Student: The target is the chemotaxis protein CheW from Gammaproteobacteria.

Target sequence: MSNPAEPFDLLLDIAQRSIGNAQGLPAQVDIKPHWSGIGFKLAGHHFVAPMGEVAEILAQPPATRLPGVQAWVRGVSNVRGRLLPLIDLESFFGGALGARKSRRVLALELGDLYTGLIVSEVFGMQHIPTDSFREDIPEMLDPLKPFLAGSYEHNNQVWSVFSPYKLAQNAEFFNAAAT

Starting minibinder sequence: FNFYAMSLKEKRRYVRQAMRAIPKEFVDVMKSYAGVSDDDEDADGDDMDDKLNILYQLIKIYRMLYLN

Structure prediction before any mutation:
């Protein structure tokens, strides 16, 4: 028997009484749950990555090339003594990166995994009400679909939810050897 | 498993064993990147500890990129 709502109901009741006592006849406080993600550009489209899946954002560092890998593996960089393989995410999906000044690397850490994803542009953190979530994915993003988890409409822009962790766990992503 | 907490001797043994499964082309690149020559593989000291830590990271990157 699950009873997960009781602690939340108590917390909600305390919050409502506190608001009422503070102001007499309080304004109704409508605190919507929010989701936070890093906004970025990929394949000409706007995406958000969950905040917990991005460890840091870097300007594209110099990299040492690796032998015998697909062209979308740009090489390995030393970031403060820790080696970071760099993956050209545009090239992985068949496109091309934009201007170098605009490029950023989304560094991700998952257990022992440490990987940098080069994207064309980063727009910064997006705070989006969770009730704007849609399961629909734009049809022209079908090649990216295995890595997507729906979308949000926010600030007159559709933001497709892109999971770096889904990408990093995908078998095709780690089939980097040139045959 | 915590490679960085291992002794120099244990680190060297691990790296030697792991590199046997890696094609020589990549081993040569890894050693060049880490600054390790064939003559230095038995050397002791703090510089060798740093190089072994770099080789370990490169082995992990190899496994990520080539063995899935």
């Amino acid at each position: 028997m699950s009873n997960p709502a009781e602690p939340f109901d108590l917390l909600l009741d305390i919050a409502q009484r506190s608001i009422g006592n503070a102001q007499g006849l309080p304004a109704q406080v409508d605190i919507k749950p929010h989701w936070s993600g890093i906004g970025f550009k990929l394949a000409g489209h706007h995406f958000v990555a969950p905040m917990g899946e991005v460890a840091e954002i870097l300007a594209q560092p110099p990299a040492t090339r690796l032998p015998g890998v697909q062209a979308w593996v740009r090489g390995v960089s030393n970031v403060r003594g820790r080696l970071l393989p760099l993956i050209d995410l545009e090239s992985f999906f068949g496109g091309a990166l934009g201007a170098r000044k605009s490029r950023r690397v989304l560094a991700l850490e998952l257990g022992d995994l440490y990987t940098g994803l080069i994207v064309s542009e980063v727009f910064g953190m997006q705070h989006i009400p969770t009730d704007s979530f849609r399961e629909d994915i734009p049809e022209m993003l079908d090649p990216l679909k295995p890595f997507l988890a729906g979308s949000y409409e926010h600030n007159n822009q559709v933001w497709s939810v892109f999971s770096p962790y889904k990408l990093a766990q995908n078998a095709e992503f780690f089939n980097a050897a040139a045959t | 498993f915590n490679f960085y907490a291992m002794s120099l001797k244990e680190k060297r043994r691990y790296v030697r064993q792991a590199m046997r499964a890696i094609p020589k082309e990549f081993v040569d690149v890894m050693k060049s990147y880490a600054g390790v020559s064939d003559d230095d593989e038995d050397a002791d000291g703090d510089d060798m500890d740093d190089k072994l830590n770099i080789l370990y990271q490169l082995i992990k990157i190899y496994r990520m990129l080539y063995l899935n």

Tutor: Every structure and binding outcome discussed here comes from computation, not from experiment.

Student: What does Phe26Asn/Gln57Asn, in the binder's second and third helices, do to the starting design?

Tutor: Computed binding goes down sharply. Originally, binder Phe26 rests on target Pro67, while binder Gln57 lies against target Leu83 and hydrogen-bonds to its backbone. The variant has no reliable pose. Losing the ring and shortening the amide's reach could both matter. The start remains our reference, the best design so far, on which each variant is built.

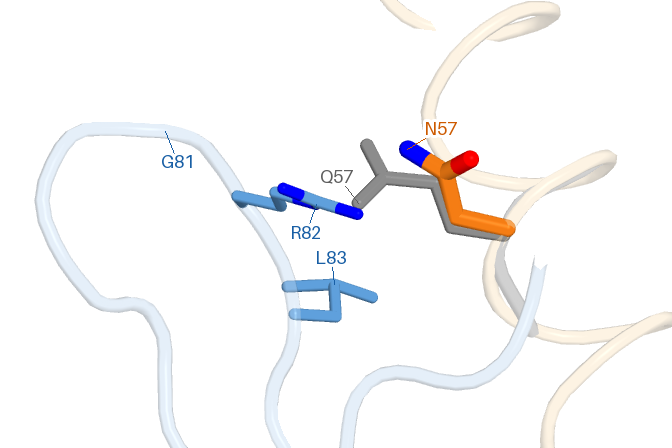
Gln57Asn is overlaid on the reference pose near target Gly81, Arg82 and Leu83, with the old side chain gray, the new one orange and target residues blue. These views use one predicted model apiece and draw its polar contacts as dashes; the text goes by what most predictions agree on, which may be fewer bonds.

Student: What about Leu65Phe, in the third helix?

Tutor: Computed binding is about the same. Leucine touches target Val73 and Ala176. Phenylalanine trades Val73 for target Pro85 and Ile87, keeping the Ala176 contact and its backbone hydrogen bond. This nonpolar patch seems to accept either residue, and the reference keeps leucine.

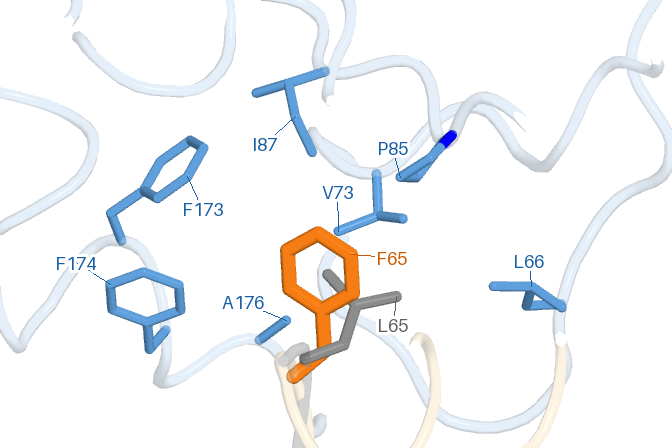
Leu65Phe is shown among target Val73, Pro85, Ile87 and Ala176.

Student: And Phe26Tyr?

Tutor: Expected affinity hardly moves. Both rings lie on target Pro67, so the added hydroxyl appears tolerated. Elsewhere, binder Lys60 loses its salt bridge to target Asp112, with no evident net cost. The edit is not carried forward.

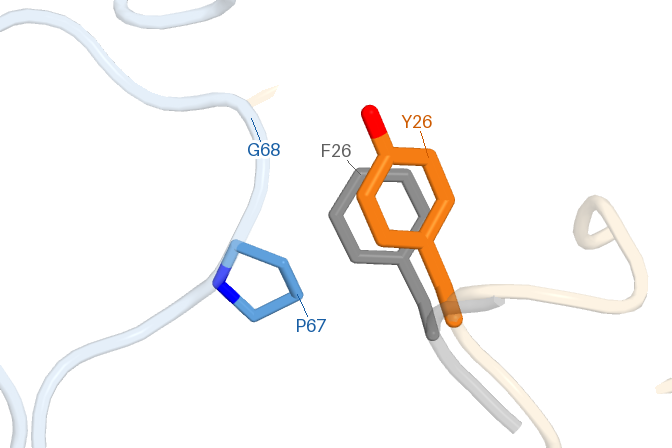
Phe26Tyr is shown beside target Pro67 and Gly68.

Student: How does Lys60Arg/Tyr66Phe fare, with both edits in the third helix?

Tutor: This pair is expected to enhance affinity, and it becomes the reference. In place of lysine's salt bridge, Arg60 leans on target Asp112 and hydrogen-bonds to its backbone. Binder Phe66 keeps the contacts with target Val69 and Ala177 but, lacking a hydroxyl, gives up the hydrogen bond to the backbone of target Pro67. This variant alone cannot tell us which edit helps.

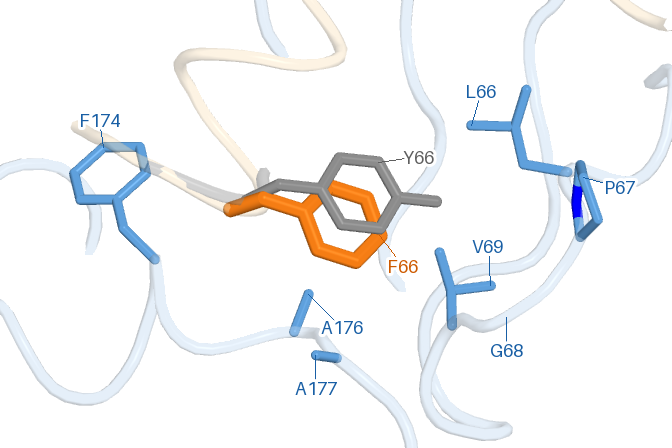
Tyr66Phe is shown with target Pro67, Val69 and Ala177.

Student: What happens with Ile54Leu/Leu65Ile, along the same helix?

Tutor: Computed binding goes down. Binder Leu54 makes fuller contact with target Leu83, which isoleucine only grazes. Binder Ile65 keeps target Ala176 but shifts from Val73 to Val69, and binder Met64 loses target Leu113. Branching next to the backbone may fit position 65 poorly, though neither edit is tested alone.

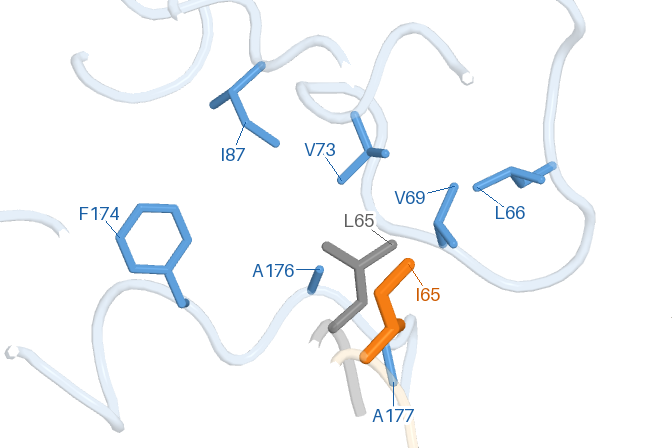
Leu65Ile is shown among target Val69, Val73 and Ala176.

Student: What is the outcome for Phe26Met/Gln57Phe/Arg60Ser?

Tutor: It is expected to reduce affinity greatly. In the reference, binder Phe26 covers target Leu66 and Pro67, while binder Gln57 and Arg60 hydrogen-bond to the target backbone at Leu83 and Asp112. The variant cannot be placed with confidence. Phenylalanine's side chain cannot make glutamine's hydrogen bond, serine is far shorter than arginine, and methionine has no ring, so several losses may add up.

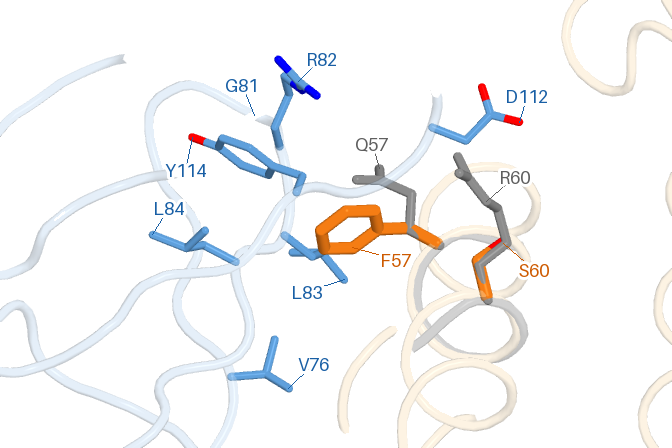
Gln57Phe/Arg60Ser is overlaid on the reference pose near target Arg82, Leu83 and Asp112.

Student: Suppose tyrosine returns, with Phe66Tyr alone?

Tutor: Computed binding drops, so Phe66 stays. Tyrosine keeps target Val69 and Ala177, adds contact with Gly68, and hydrogen-bonds to the target backbone at Pro67 and Gly68. Those extra contacts do not explain the drop. Perhaps they fail to repay the cost of taking the hydroxyl out of water. With this binder's other residues held fixed, phenylalanine is favored.

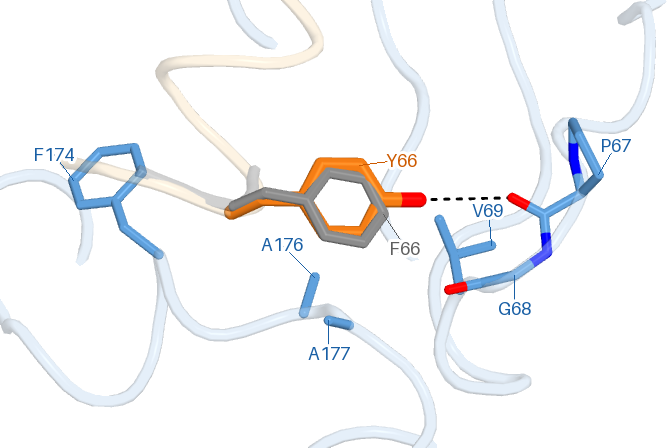
Phe66Tyr is shown beside target Pro67, Gly68, Val69 and Ala177.

Student: How about Phe26Ile, back in the second helix?

Tutor: That edit is expected to reduce affinity. Phenylalanine spans target Leu66 and Pro67, whereas isoleucine reaches only Pro67. Since tyrosine is tolerated here, a reasonable inference is that this target loop prefers a broad aromatic face, a common partner for proline.

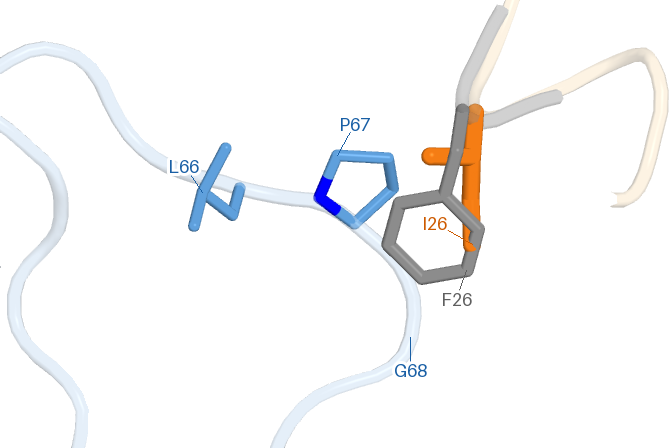
Phe26Ile is shown with target Leu66, Pro67 and Gly68.

Student: What does Leu65Phe do in the current reference?

Tutor: It leaves computed binding roughly level, and the reference stands. The ring gives up target Val73, touches Pro85, Ile87, Phe174 and Ala176, and its backbone hydrogen-bonds to that of Ala176. Meanwhile, binder Arg60 no longer rests against target Asp112, and binder Met64 leaves target Pro85. The gains and losses may cancel.

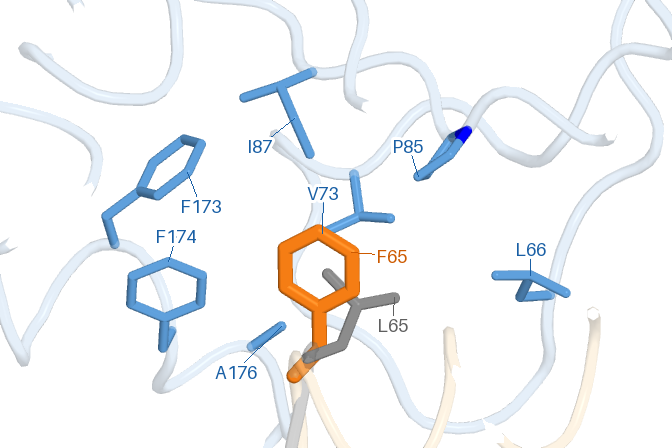
Leu65Phe is shown among target Pro85, Ile87, Phe174 and Ala176.

Student: And Ile61Trp, in the third helix?

Tutor: Computed binding falls steeply. Isoleucine sits against target Val76, Leu83 and Pro85, a nonpolar surface formed by strands. With tryptophan, no dependable pose emerges. Its double ring is probably too bulky for that space, even though its chemistry is largely nonpolar too.

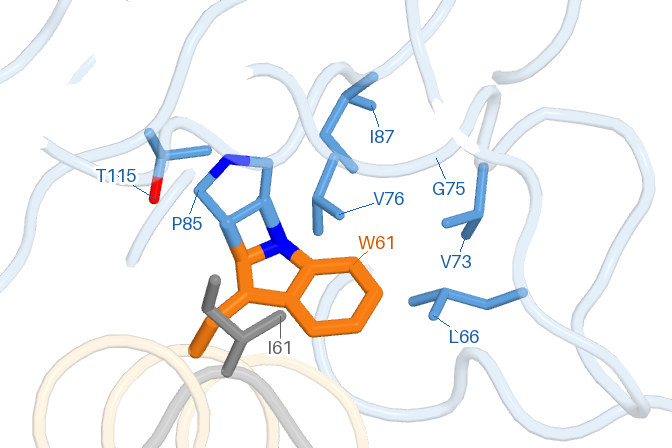
Ile61Trp is shown near target Val76, Pro85 and Ile87.

Student: What comes of Glu25Ile/Tyr33Asn, both in the second helix?

Tutor: Together they are expected to reduce affinity. Binder Glu25 only brushes target Pro67 and Gly68, and isoleucine there finds no lasting partner. Binder Tyr33 lies on target Thr64 and Leu83, but asparagine instead meets target Glu109, Asp112 and Leu113, with hydrogen bonds to the backbone at Gly111 and Asp112. The whole binder sits differently, so these contacts are not simply additions to the old interface.

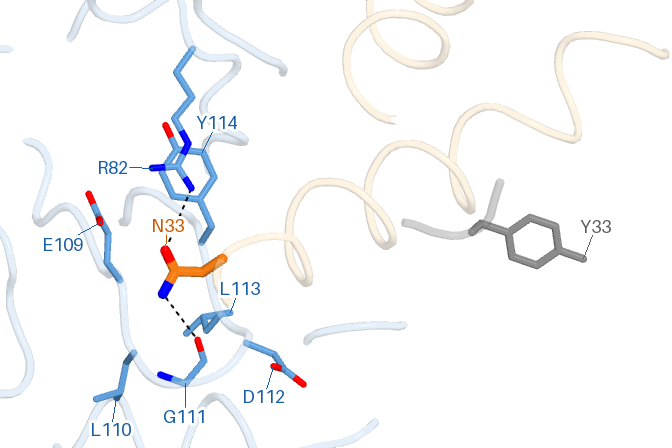
Tyr33Asn is shown near target Glu109, Gly111, Asp112 and Leu113, with the old binder overlaid on the new pose.

Student: How does Tyr33Ile/Leu65Phe/Phe66Tyr compare?

Tutor: Computed binding is essentially unchanged, so the reference is kept. Binder Ile33 retains target Thr64 but not Leu83. Binder Phe65 again exchanges target Val73 for Pro85, Ile87 and Phe174, while binder Met64 loses Pro85. Binder Tyr66 regains its hydrogen bond to target Pro67. Because Phe66Tyr alone is unfavorable, the other edits apparently offset it.

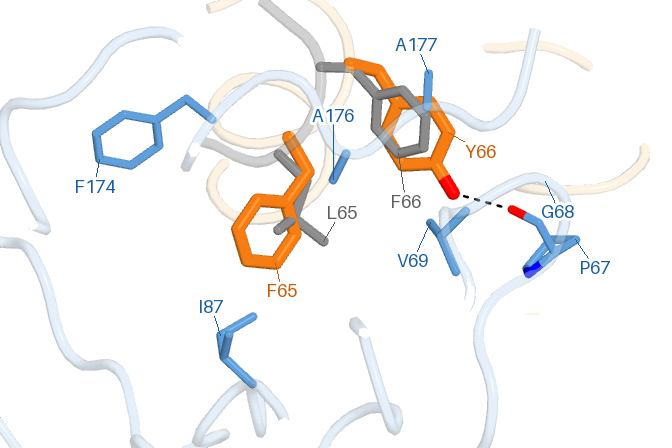
Leu65Phe/Phe66Tyr is shown with target Pro67, Val69, Ile87, Phe174 and Ala176.

Student: What about Asn68Trp, in the loop that ends the binder?

Tutor: Here computed binding goes down. Asparagine lies against target Phe174, while tryptophan merely skims target Ala171. Binder Phe26 picks up target Val69, evidently without making up the difference. The larger side chain seems to find no snug place at this end.

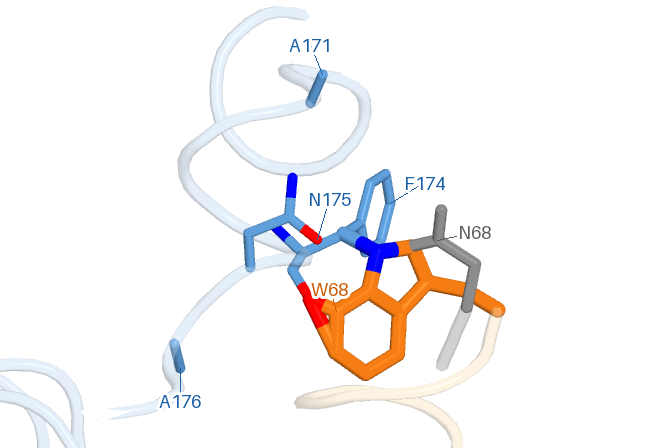
Asn68Trp is shown near target Ala171, Phe174 and Asn175.

Student: And Tyr33Ile by itself?

Tutor: Computed binding goes up, making this the new reference. Isoleucine keeps tyrosine's contact with target Thr64 and drops the one with Leu83, so contacts alone do not account for the gain. A compact nonpolar side chain may settle more easily here than the larger tyrosine or the polar asparagine.

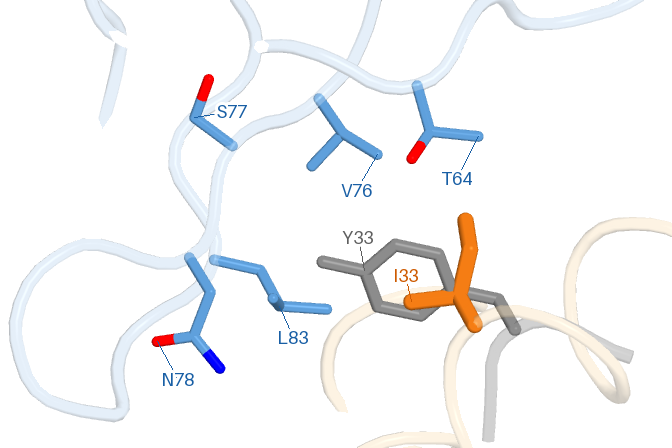
Tyr33Ile is shown with target Thr64, Val76 and Leu83.

Student: Where does Phe26Leu/Val29Ile/Leu65Phe land?

Tutor: It is expected to reduce affinity severely. In the reference, binder Phe26 and its second-helix neighbor Val29 share target Pro67, and binder Leu65 touches target Val73 and Ala176. The variant's placement is too uncertain to read contacts from. Since Leu65Phe alone is neutral in earlier references, suspicion falls on the lost ring at 26 or the added bulk at 29.

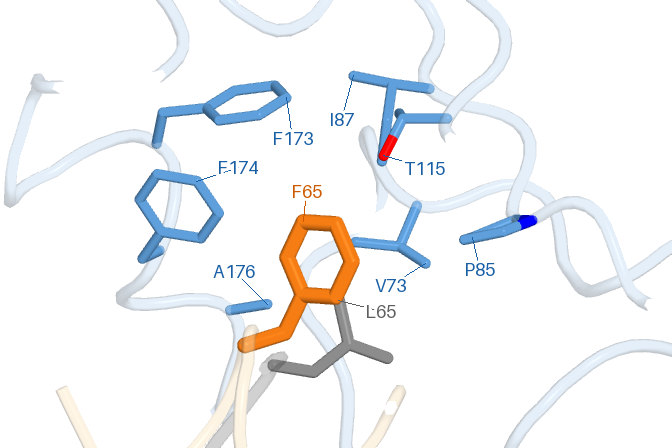
Leu65Phe is shown near target Val73, Pro85, Phe174 and Ala176.

Student: What does Glu25Ser/Val29Phe/Phe66Tyr give?

Tutor: Lower computed binding. Binder Ser25 loses the contact glutamate makes with target Pro67 in this reference, while binder Phe29 extends from Pro67 to target Thr64 and Leu66. Binder Tyr66 trades target Gly68 for Pro67 and hydrogen-bonds to its backbone. Binder Leu65 also gains a backbone hydrogen bond to target Ala177 and loses Val73. No single edit can be blamed.

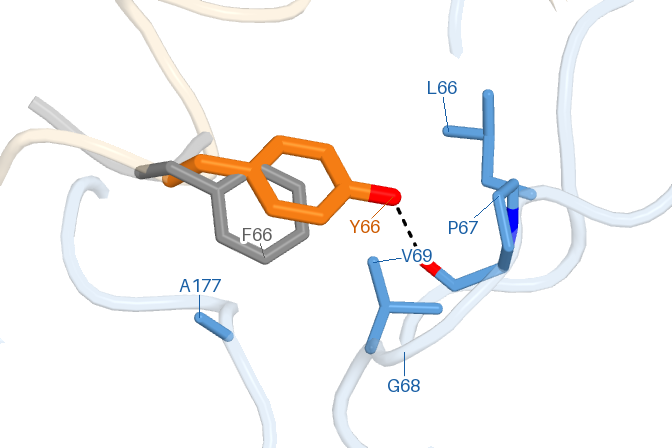
Phe66Tyr is shown beside target Pro67, Gly68, Val69 and Ala177.

Student: How about Leu58Gly/Leu65Phe/Phe66Tyr, all in the third helix?

Tutor: This variant is expected to enhance affinity and takes over as the reference. Binder Gly58 gives up most of leucine's contact with target Leu83, but binder Ile54 now rests there, and binder Gln57 gains contact with target Arg82 and a hydrogen bond to the Gly81 backbone. Binder Phe65 swaps target Val73 for Pro85 and Phe174, keeping Ala176. Binder Tyr66 bonds to target Pro67 and keeps Val69, but leaves Gly68 and Ala177. Binder Met64 and Asn68 lose target Pro85 and Phe174, respectively.

Only Gly58 distinguishes this sequence from the earlier Tyr33Ile/Leu65Phe/Phe66Tyr variant, which merely matches an older reference. That points to glycine helping in this setting, perhaps by letting the helix settle closer to the target strand.

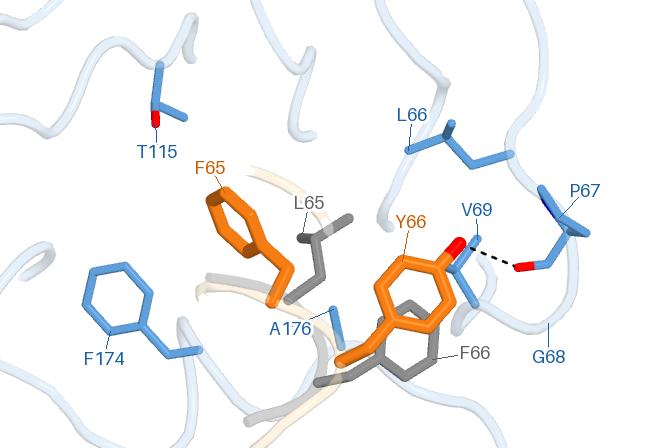
Leu65Phe/Phe66Tyr is shown with target Pro67, Val69, Phe174 and Ala176.

Student: What happens with Met30Glu/Arg60Leu/Ile61Pro, across the second and third helices?

Tutor: Computed binding plunges. In the reference, binder Met30 lightly touches target Leu66, Val76 and Leu83, binder Arg60 forms a salt bridge with target Asp112, and binder Ile61 sits on target Leu83 and Pro85. The variant yields no trustworthy pose. A charge beside a nonpolar patch, the loss of an ion pair and a helix-breaking proline are all plausible causes.

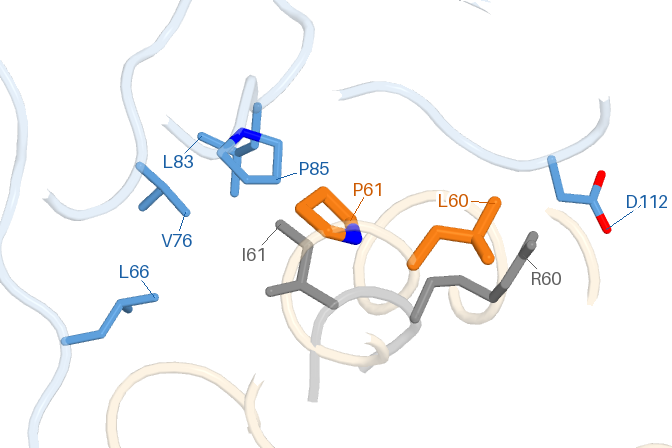
Arg60Leu/Ile61Pro is shown near target Val76, Leu83, Pro85 and Asp112.

Student: Which design is best overall?

Tutor: The reference reached through Leu58Gly/Leu65Phe/Phe66Tyr, whose computed binding is far above that of the start. Position 66 is tyrosine again, so the net edits are Tyr33Ile/Leu58Gly/Lys60Arg/Leu65Phe.

Final sequence: FNFYAMSLKEKRRYVRQAMRAIPKEFVDVMKSIAGVSDDDEDADGDDMDDKLNILYQGIRIYRMFYLN

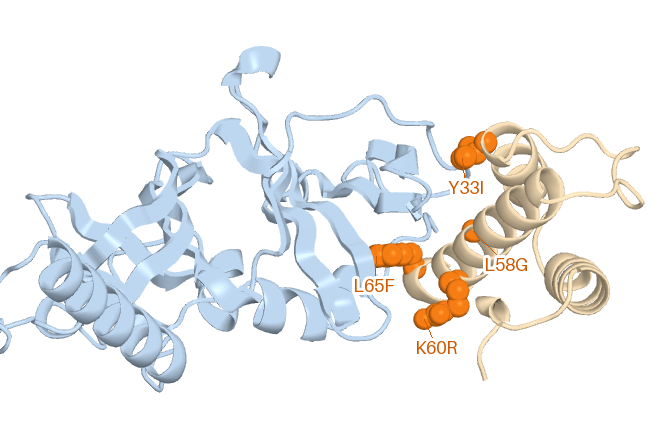
The final complex shows the target in pale blue and the binder in pale orange, with side chains that differ from the start as orange spheres.

Student: So what does this target want from a binder?

Tutor: The predictions favor two helices presenting a mostly nonpolar face. On the binder's second helix, they favor an aromatic ring at 26 against target Leu66 and Pro67, with binder Glu25 and Val29 alongside, and a compact isoleucine at 33 against target Thr64.

On the third helix, the favored design has isoleucines at 54 and 61 over target Leu83, glycine at 58, and methionine at 64 against target Leu113 and Phe174. Polar contacts come from binder Gln57, which reaches the target backbone, and binder Arg60, whose positive charge suits target Asp112. Binder position 65 accepts leucine or phenylalanine beside target Ala176. Position 66 places a ring on target Val69, with phenylalanine ahead in the direct comparison, although the best design carries tyrosine.

The predictions argue against tryptophan at binder positions 61 and 68 and isoleucine at 26. Proline at 61, glutamate at 30 and replacements for Val29 or Gln57 also look risky, though they appear only alongside other edits. Fit seems to count for more than size, since smaller side chains at 33 and 58 accompany higher computed binding.